Engineer: The target is ribosome maturation factor RimM from Hydrogenothermaceae.

Target sequence: MKREDMVVAGKLHSTHGVKGNLKLELFHEKIRLPNIVYVEDEETKKLVPLEIEFIDRVKKLIKFKGYDTPEKAKEISQKLIYIPQENLPKLNKDEYYIFQIEGCEIVFKDKIVGKVEKVDDRLPQVYLIIKCKDDKIRYLPFINQFVKTVDVENKKIIITPPEGWFSL

Starting minibinder: GDEDFEFVIRDEDGGPHYYVRKPPETPRSRLFREFRRRVRRRARDLSPTAIMKIAAEVFKRFGNRLPLEELVEKAMEIVERVRRRR

This is the structural model for those sequences.
């Protein structure tokens, strides 16, 4: 499975107890892990499958088949957990994962005018950071007024920006 | 590559898995947008990224307490410090 089709869903922390349990951090409360998740092998840099034996979401613990001792479990501690993109929780129709938005072409008046370089969600509102064809970086609020269509399948976002937005 | 990590999703506290909504604009987000616009108009010599960083920091500290005009002046104090160091 291609690495580009994978997303990070969580992180394994330190071992817990003597039976090979690991502390688990899921990056979103709605994530449901499939039976098989992936971690990066540090030598090969390839994603290696791990089969879940059980998970305790209340205690935030996870156990993988074949990792039956603290020593063995420590081999995968501190690693990120990857899952296929299709295993992400289904969102409501007005909600988008950031990876679906980043890299989208920005369309204005039926012309491609730029590409989403990054989504900034730490501001008082969500902004698209857009690299325009004139090589300028412009910020556009991610709101209904300025973003008409988000076509995640075709990686295109149709915008209706405020007057004068391109003059900046 | 770095592209693989651009698709990482975090929750609010540093988890890379998160999603965003496309809402109607709120009064608070409109205030921030107008605030940033005014600072940018007076500080065209600074990059858009620098202006956004200044605006976000000022809004975080004062956005609940100061009217728009005072927020702009707070941001311009920082802009002037940046100008003097260049």
């Amino acid at each position: 499975m291609k690495r580009e089709d994978m997303v990070v869903a969580g992180k394994l922390h330190s071992t817990h107890g003597v039976k090979g349990n690991l502390k688990l951090e899921l990056f979103h409360e709605k994530i449901r892990l499939p039976n098989i998740v992936y971690v990066e092998d540090e030598e090969t840099k390839k994603l290696v499958p791990l089969e879940i034996e059980f998970i305790d979401r209340v205690k935030k613990l996870i156990k993988f088949k074949g990792y039956d001792t603290p020593e063995k479990a420590k081999e995968i501690s501190q690693k990120l957990i990857y899952i296929p993109q299709e295993n992400l929780p289904k969102l409501n129709k007005d909600e988008y994962y950031i990876f679906q938005i980043e890299g989208c072409e920005i369309v204005f008046k039926d012309k491609i005018v730029g590409k989403v370089e990054k989504v900034d969600d730490r501001l008082p509102q969500v902004y698209l950071i857009i690299k325009c064809k004139d090589d300028k970086i412009r910020y556009l609020p991610f709101i209904n007024q300025f973003v008409k269509t988000v076509d995640v399948e075709n990686k295109k976002i149709i915008i209706t920006p405020p007057e004068g937005w391109f003059s900046l | 590559g770095d592209e693989d990590f651009e698709f990482v999703i975090r929750d609010e506290d540093g988890g890379p898995h998160y999603y965003v909504r496309k809402p109607p604009e709120t009064p608070r987000s409109r205030l921030f947008r107008e605030f940033r616009r005014r600072v940018r108009r007076r500080a065209r010599d600074l990059s858009p990224t620098a202006i956004m960083k200044i605006a976000a920091e000022v809004f975080k500290r004062f956005g609940n307490r100061l009217p728009l005009e005072e927020l702009v002046e707070k941001a311009m104090e920082i802009v002037e410090r940046v100008r003097r160091r260049r």

Analyst: All structures and binding effects here come from computation rather than measurement.

Engineer: What happens with D13E in a binder loop and R33Y in its first helix?

Analyst: Together they are predicted to improve binding, and the design becomes the parent. Arg33 lay against target Pro141 and Phe146; in a shifted pose, Tyr33 meets Pro141 and Pro162. Aromatic rings stack well on prolines, which may explain the gain. Position 13 has no lasting target contact either way, but neither replacement is tested alone.

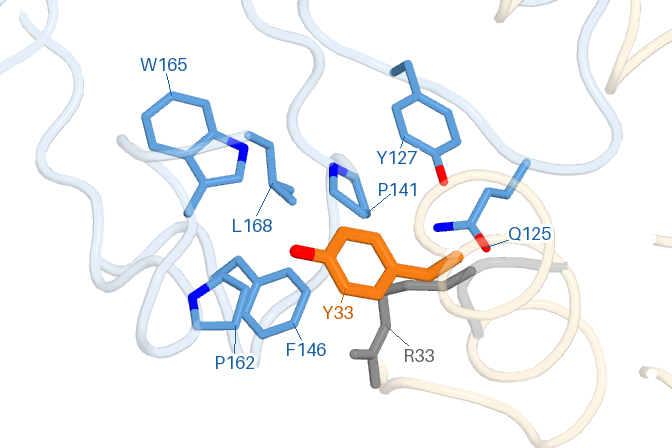
R33Y near target Pro141, Phe146 and Pro162, with the old side chain gray, the new one orange and target residues blue. Here and below, any dashes link polar atoms that lie close in one sampled model; only those that persist from model to model count as bonds in the text.

Engineer: And Y18P, in the loop before the binder's strand?

Analyst: It is expected to help, and is carried forward. Tyr18 touched target Phe27 and His28. Pro18 gives those up, keeps the backbone hydrogen bond with target Ile98 and also rests against that residue. As the pose adjusts, binder His17 reaches target Phe99. Proline's rigidity may steady the approach to the strand.

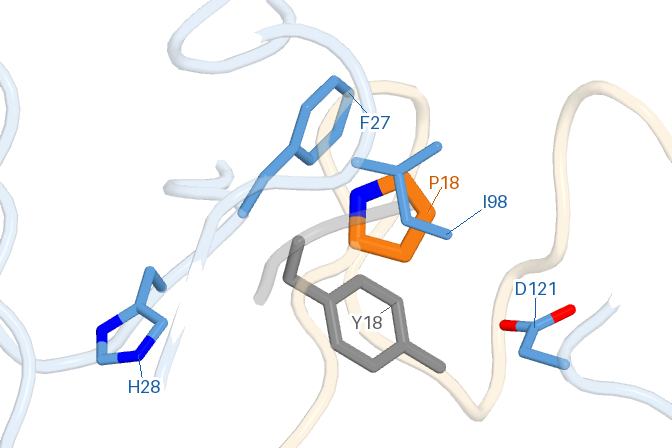
Y18P with target Phe27, His28 and Ile98.

Engineer: What about K22Y, just past the strand?

Analyst: That is predicted to weaken binding severely, so Lys22 stays. The lysine lies among target Tyr96, Phe142, Ile143, Val147 and Val150. It forms a salt bridge and a backbone hydrogen bond with target Asp94, and hydrogen-bonds to Asn144 and the Val147 backbone. The tyrosine design has no reliable pose; presumably a bulky, neutral ring cannot replace a slender chain with a charged tip.

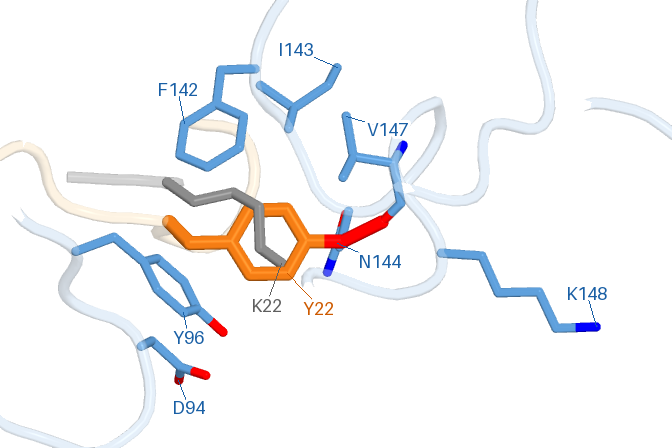
K22Y with target Asp94, Tyr96, Phe142, Asn144 and Val147.

Engineer: How does E25N with Y33V fare?

Analyst: It ranks far lower and is dropped. In the parent, the binder's loop residue Glu25 leans on target Ile143 and Gln145, while Tyr33 covers Pro141 and Pro162. Both new side chains are shorter and may fall short of those partners, but with no trustworthy pose, the blame cannot be divided.

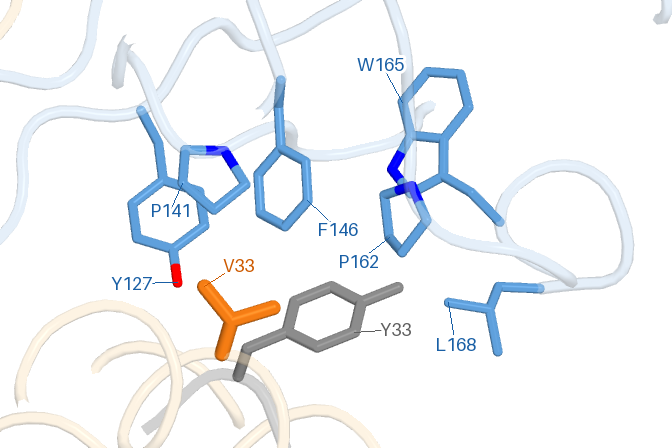
Y33V with target Pro141, Phe146 and Pro162.

Engineer: And Y33D alone?

Analyst: It is expected to hurt badly, so the parent keeps Tyr33. The model cannot place this design with confidence. Arginine and tyrosine both reach the nonpolar patch around target Pro141, whereas aspartate is probably too short and would bring a charge that is costly to bury.

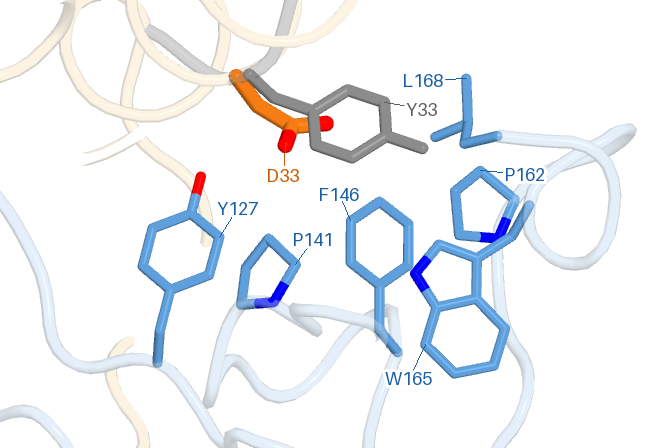
Y33D overlaid on the parent's pose, with target Pro141, Phe146 and Pro162.

Engineer: What do E25L and S29P do?

Analyst: The pair is predicted to impair binding greatly and is set aside. It replaces Glu25, beside target Ile143 and Gln145, and Ser29, which touches target Gln125 from the binder's first helix. No dependable pose emerges. Proline could distort that helix, or leucine could suit the partly polar site poorly.

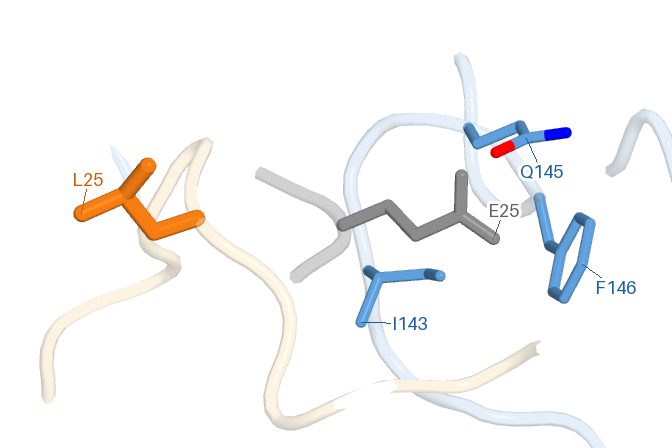
E25L overlaid on the parent's pose, with target Ile143, Gln145 and Phe146.

Engineer: What about K60R, in the binder's second helix?

Analyst: This design ranks higher and becomes the parent. The positive charge is preserved and the pose moves, but neither lysine nor arginine makes steady contact with the target. The contacts do not explain the gain.

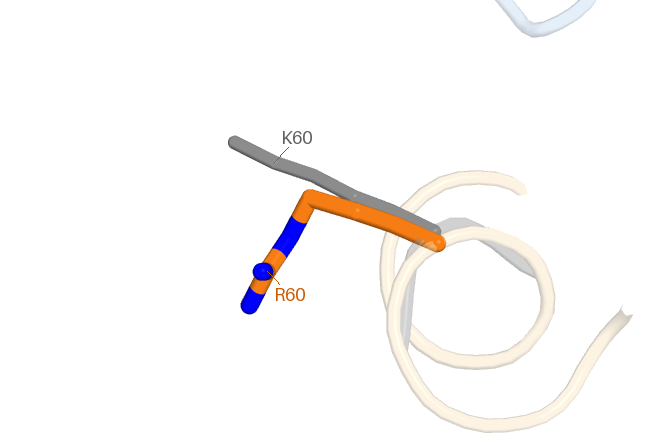
K60R with the old binder overlaid on the new pose and no target residue close enough to draw.

Engineer: How about P16Y in the binder's loop with T49F in its second helix?

Analyst: They are predicted to weaken binding sharply, and neither is kept. Tyr16 touches target Phe27, as Pro16 did. Thr49 only grazed target Tyr139, while Phe49 presses against Ile129, Ile137 and Tyr139. The pose shifts, and binder Lys22 settles against target Asp94. Added contact evidently need not mean a better fit; the larger rings may displace the binder, though either could be responsible.

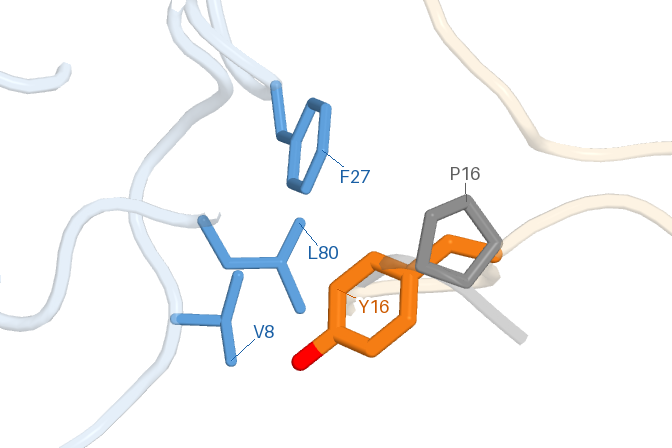
P16Y with target Val8, Phe27 and Leu80.

Engineer: And E25G with T49I?

Analyst: That design ranks much lower, and the parent stands. Glycine removes the side chain that met target Ile143 and Gln145 and may loosen the binder's loop. Isoleucine adds nonpolar bulk where Thr49 skimmed target Tyr139. The resulting pose is too uncertain to favor either explanation.

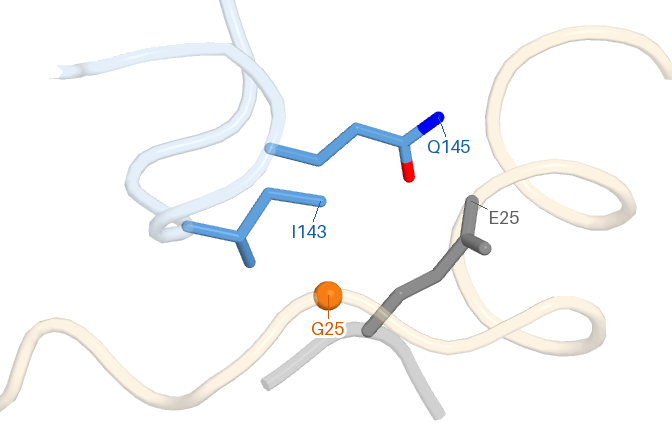
E25G with target Ile143 and Gln145.

Engineer: What comes of R10F and M52Y?

Analyst: They are expected to hurt considerably and are discarded. The binder's loop residue Arg10 lay against target Arg3, and Met52, in the second helix, fitted against target Leu123, Tyr127 and Tyr139. A rigid tyrosine may not fit where flexible methionine does, but there is no credible pose, and R10F could also contribute.

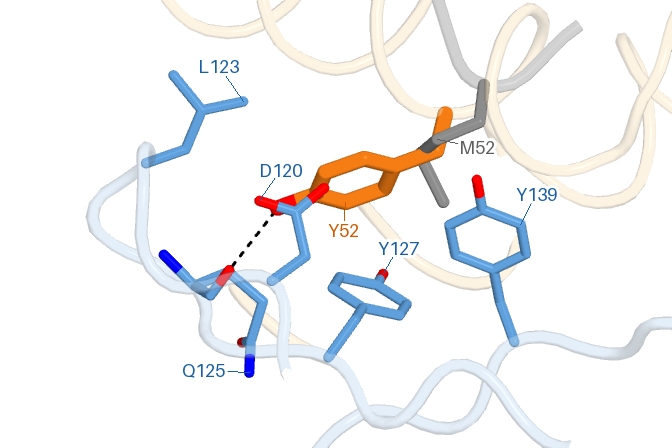
M52Y with target Leu123, Tyr127 and Tyr139.

Engineer: What about V8D in the binder's loop and Y19A in its strand?

Analyst: Predicted binding is about unchanged, so the parent stays. Position 8 has no steady target partner before or after. Tyr19 touched target His28, Leu91, Glu95 and Tyr97, of which Ala19 retains Leu91 and Tyr97. The pose shifts, and binder Lys22 loses its salt bridge to target Asp94. The ring thus appears dispensable here, unless V8D offsets its loss.

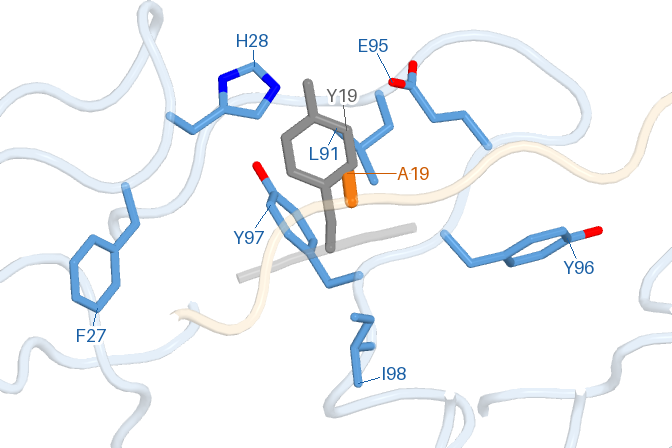
Y19A with target His28, Leu91, Glu95 and Tyr97.

Engineer: And G15P with T49E?

Analyst: These are predicted to strengthen binding, and both enter the parent. Gly15 had no stable contact; in the shifted pose, Pro15 meets target Phe27 while binder Pro16 leaves it. Glu49 only brushes target Tyr139, like the threonine. A stiffer loop is a plausible reason, although the glutamate's share is unknown.

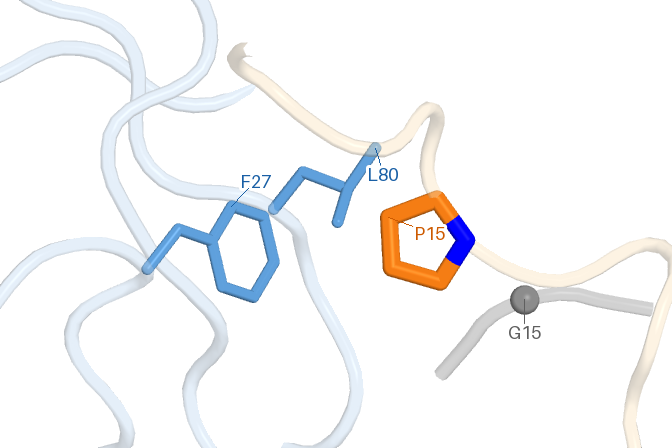
G15P with target Phe27 and Leu80, the old binder overlaid on the new pose.

Engineer: How does K22T fare?

Analyst: It is predicted to impair binding, so the lysine remains. Thr22 keeps the backbone hydrogen bond with target Asp94 and still touches Phe142 and Val147. It loses the salt bridge, the hydrogen bonds to target Asn144 and Val147, and contact with Tyr96, Ile143 and Val150. As the pose moves, binder Arg36 gains target Tyr139 and Pro15 loses Phe27. Threonine seems small enough to fit but too short to do lysine's work.

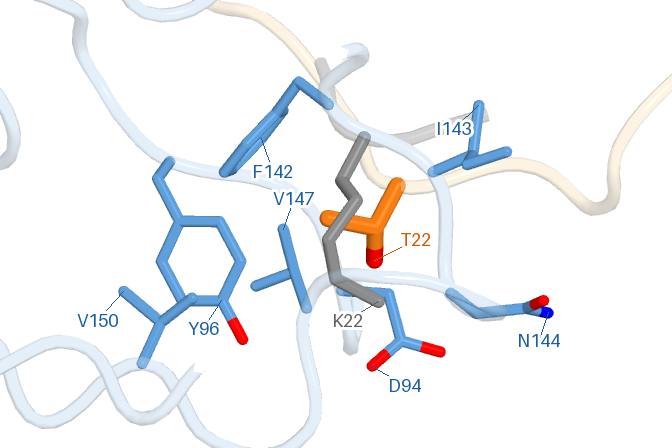
K22T with target Asp94, Tyr96, Phe142, Asn144 and Val147.

Engineer: And if H17S accompanies K22T?

Analyst: The design ranks lower than the parent and is not kept. In the binder's loop, His17 rested against target Asp121, and Ser17 instead forms a hydrogen bond to it involving the backbone. Binder Arg36 again reaches target Tyr139, but Thr22 gives up the same interactions as before, and the serine does not appear to make up for them.

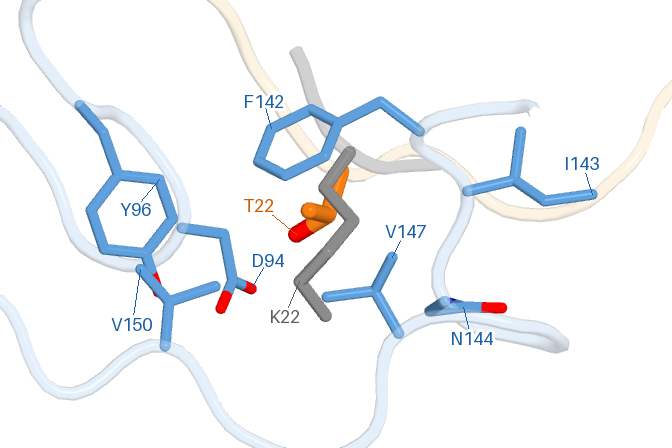
K22T, from the design with H17S, beside target Asp94, Phe142, Asn144 and Val147.

Engineer: What about Y19L with R40Q in the binder's first helix?

Analyst: The combination is expected to hurt, and the parent is retained. Leu19 keeps target Leu91 and Tyr97 but loses His28 and Glu95. Gln40 touches target Leu168, as Arg40 did, and the shifted pose presses binder Lys22 against target Asp94 and Asn144. Ala19 lost the same partners in a design that held level, so those losses do not readily explain this. Leucine's shape or the loss of Arg40's charge might.

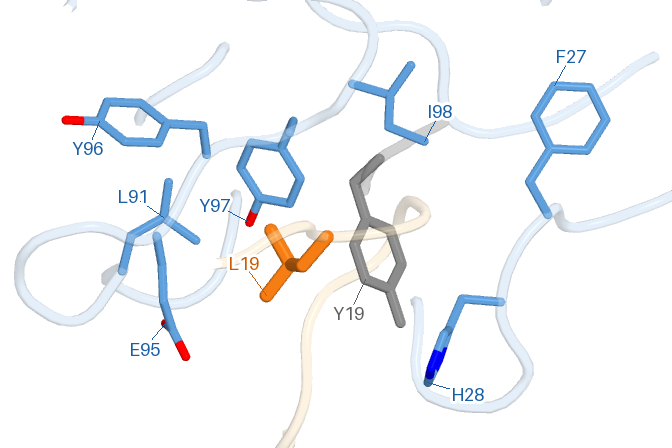
Y19L with target His28, Leu91, Glu95 and Tyr97.

Engineer: And R36H with R37M, in that same helix?

Analyst: They are predicted to improve binding, and both are kept. Arg36 grazed target Tyr139, and His36 lightly touches Tyr127 and Tyr139. Met37 takes over Arg37's contact with target Leu168. With the pose shifted, binder Lys22 rests against target Asn144, Ser29 gains a backbone hydrogen bond with Gln125, and Pro18 loses a contact with Phe27. Less charge beside these nonpolar and aromatic residues may be the benefit, though the replacements cannot be separated.

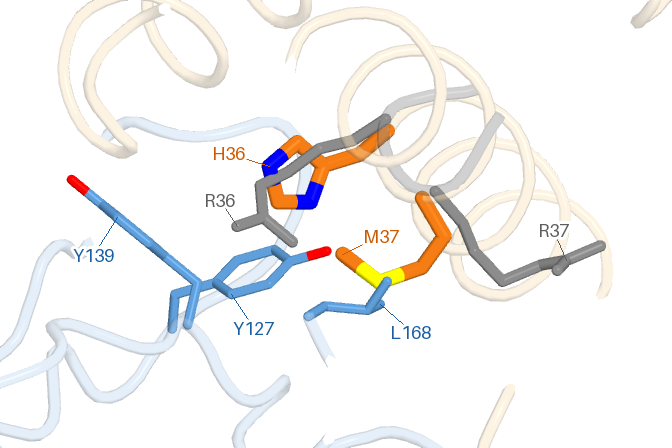
R36H and R37M with target Tyr127, Tyr139 and Leu168.

Engineer: Which design is best overall?

Analyst: That one, which ranks far higher than the start and has a confidently predicted interface. It carries D13E, G15P, Y18P, R33Y, R36H, R37M, T49E and K60R.

Final sequence: GDEDFEFVIRDEEGPPHPYVRKPPETPRSRLFYEFHMRVRRRARDLSPEAIMKIAAEVFRRFGNRLPLEELVEKAMEIVERVRRRR

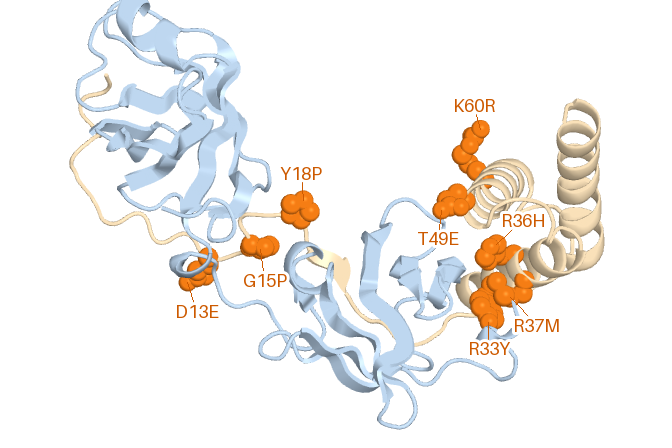
The final complex, with the target pale blue, the binder pale orange and side chains that differ from the start as orange spheres.

Engineer: What does this target want from a binder?

Analyst: The predictions favor an extended segment whose backbone hydrogen-bonds to the target: binder Pro18 to Ile98, Val20 to Tyr96, Lys22 to Asp94 and Pro23 to Asn144. Position 22 wants lysine's long, slender chain and charged tip. Proline is favored at 18, and possibly at 15, while the ring at 19 seems less essential.

On the helices, the predictions favor a large side chain such as tyrosine at 33, against target Pro141, Phe146 and Pro162. The best design also sets nonpolar Phe32, Pro48, Met52 and Phe59 against the target surface formed by Leu123, Pro124, Tyr127 and Tyr139, with Met37 on Leu168.

Avoid tyrosine or threonine at 22 and aspartate at 33. With less certainty, since these came only in pairs, the predictions argue against replacing Glu25, putting proline at 29 or tyrosine at 52, and adding nonpolar bulk at 49.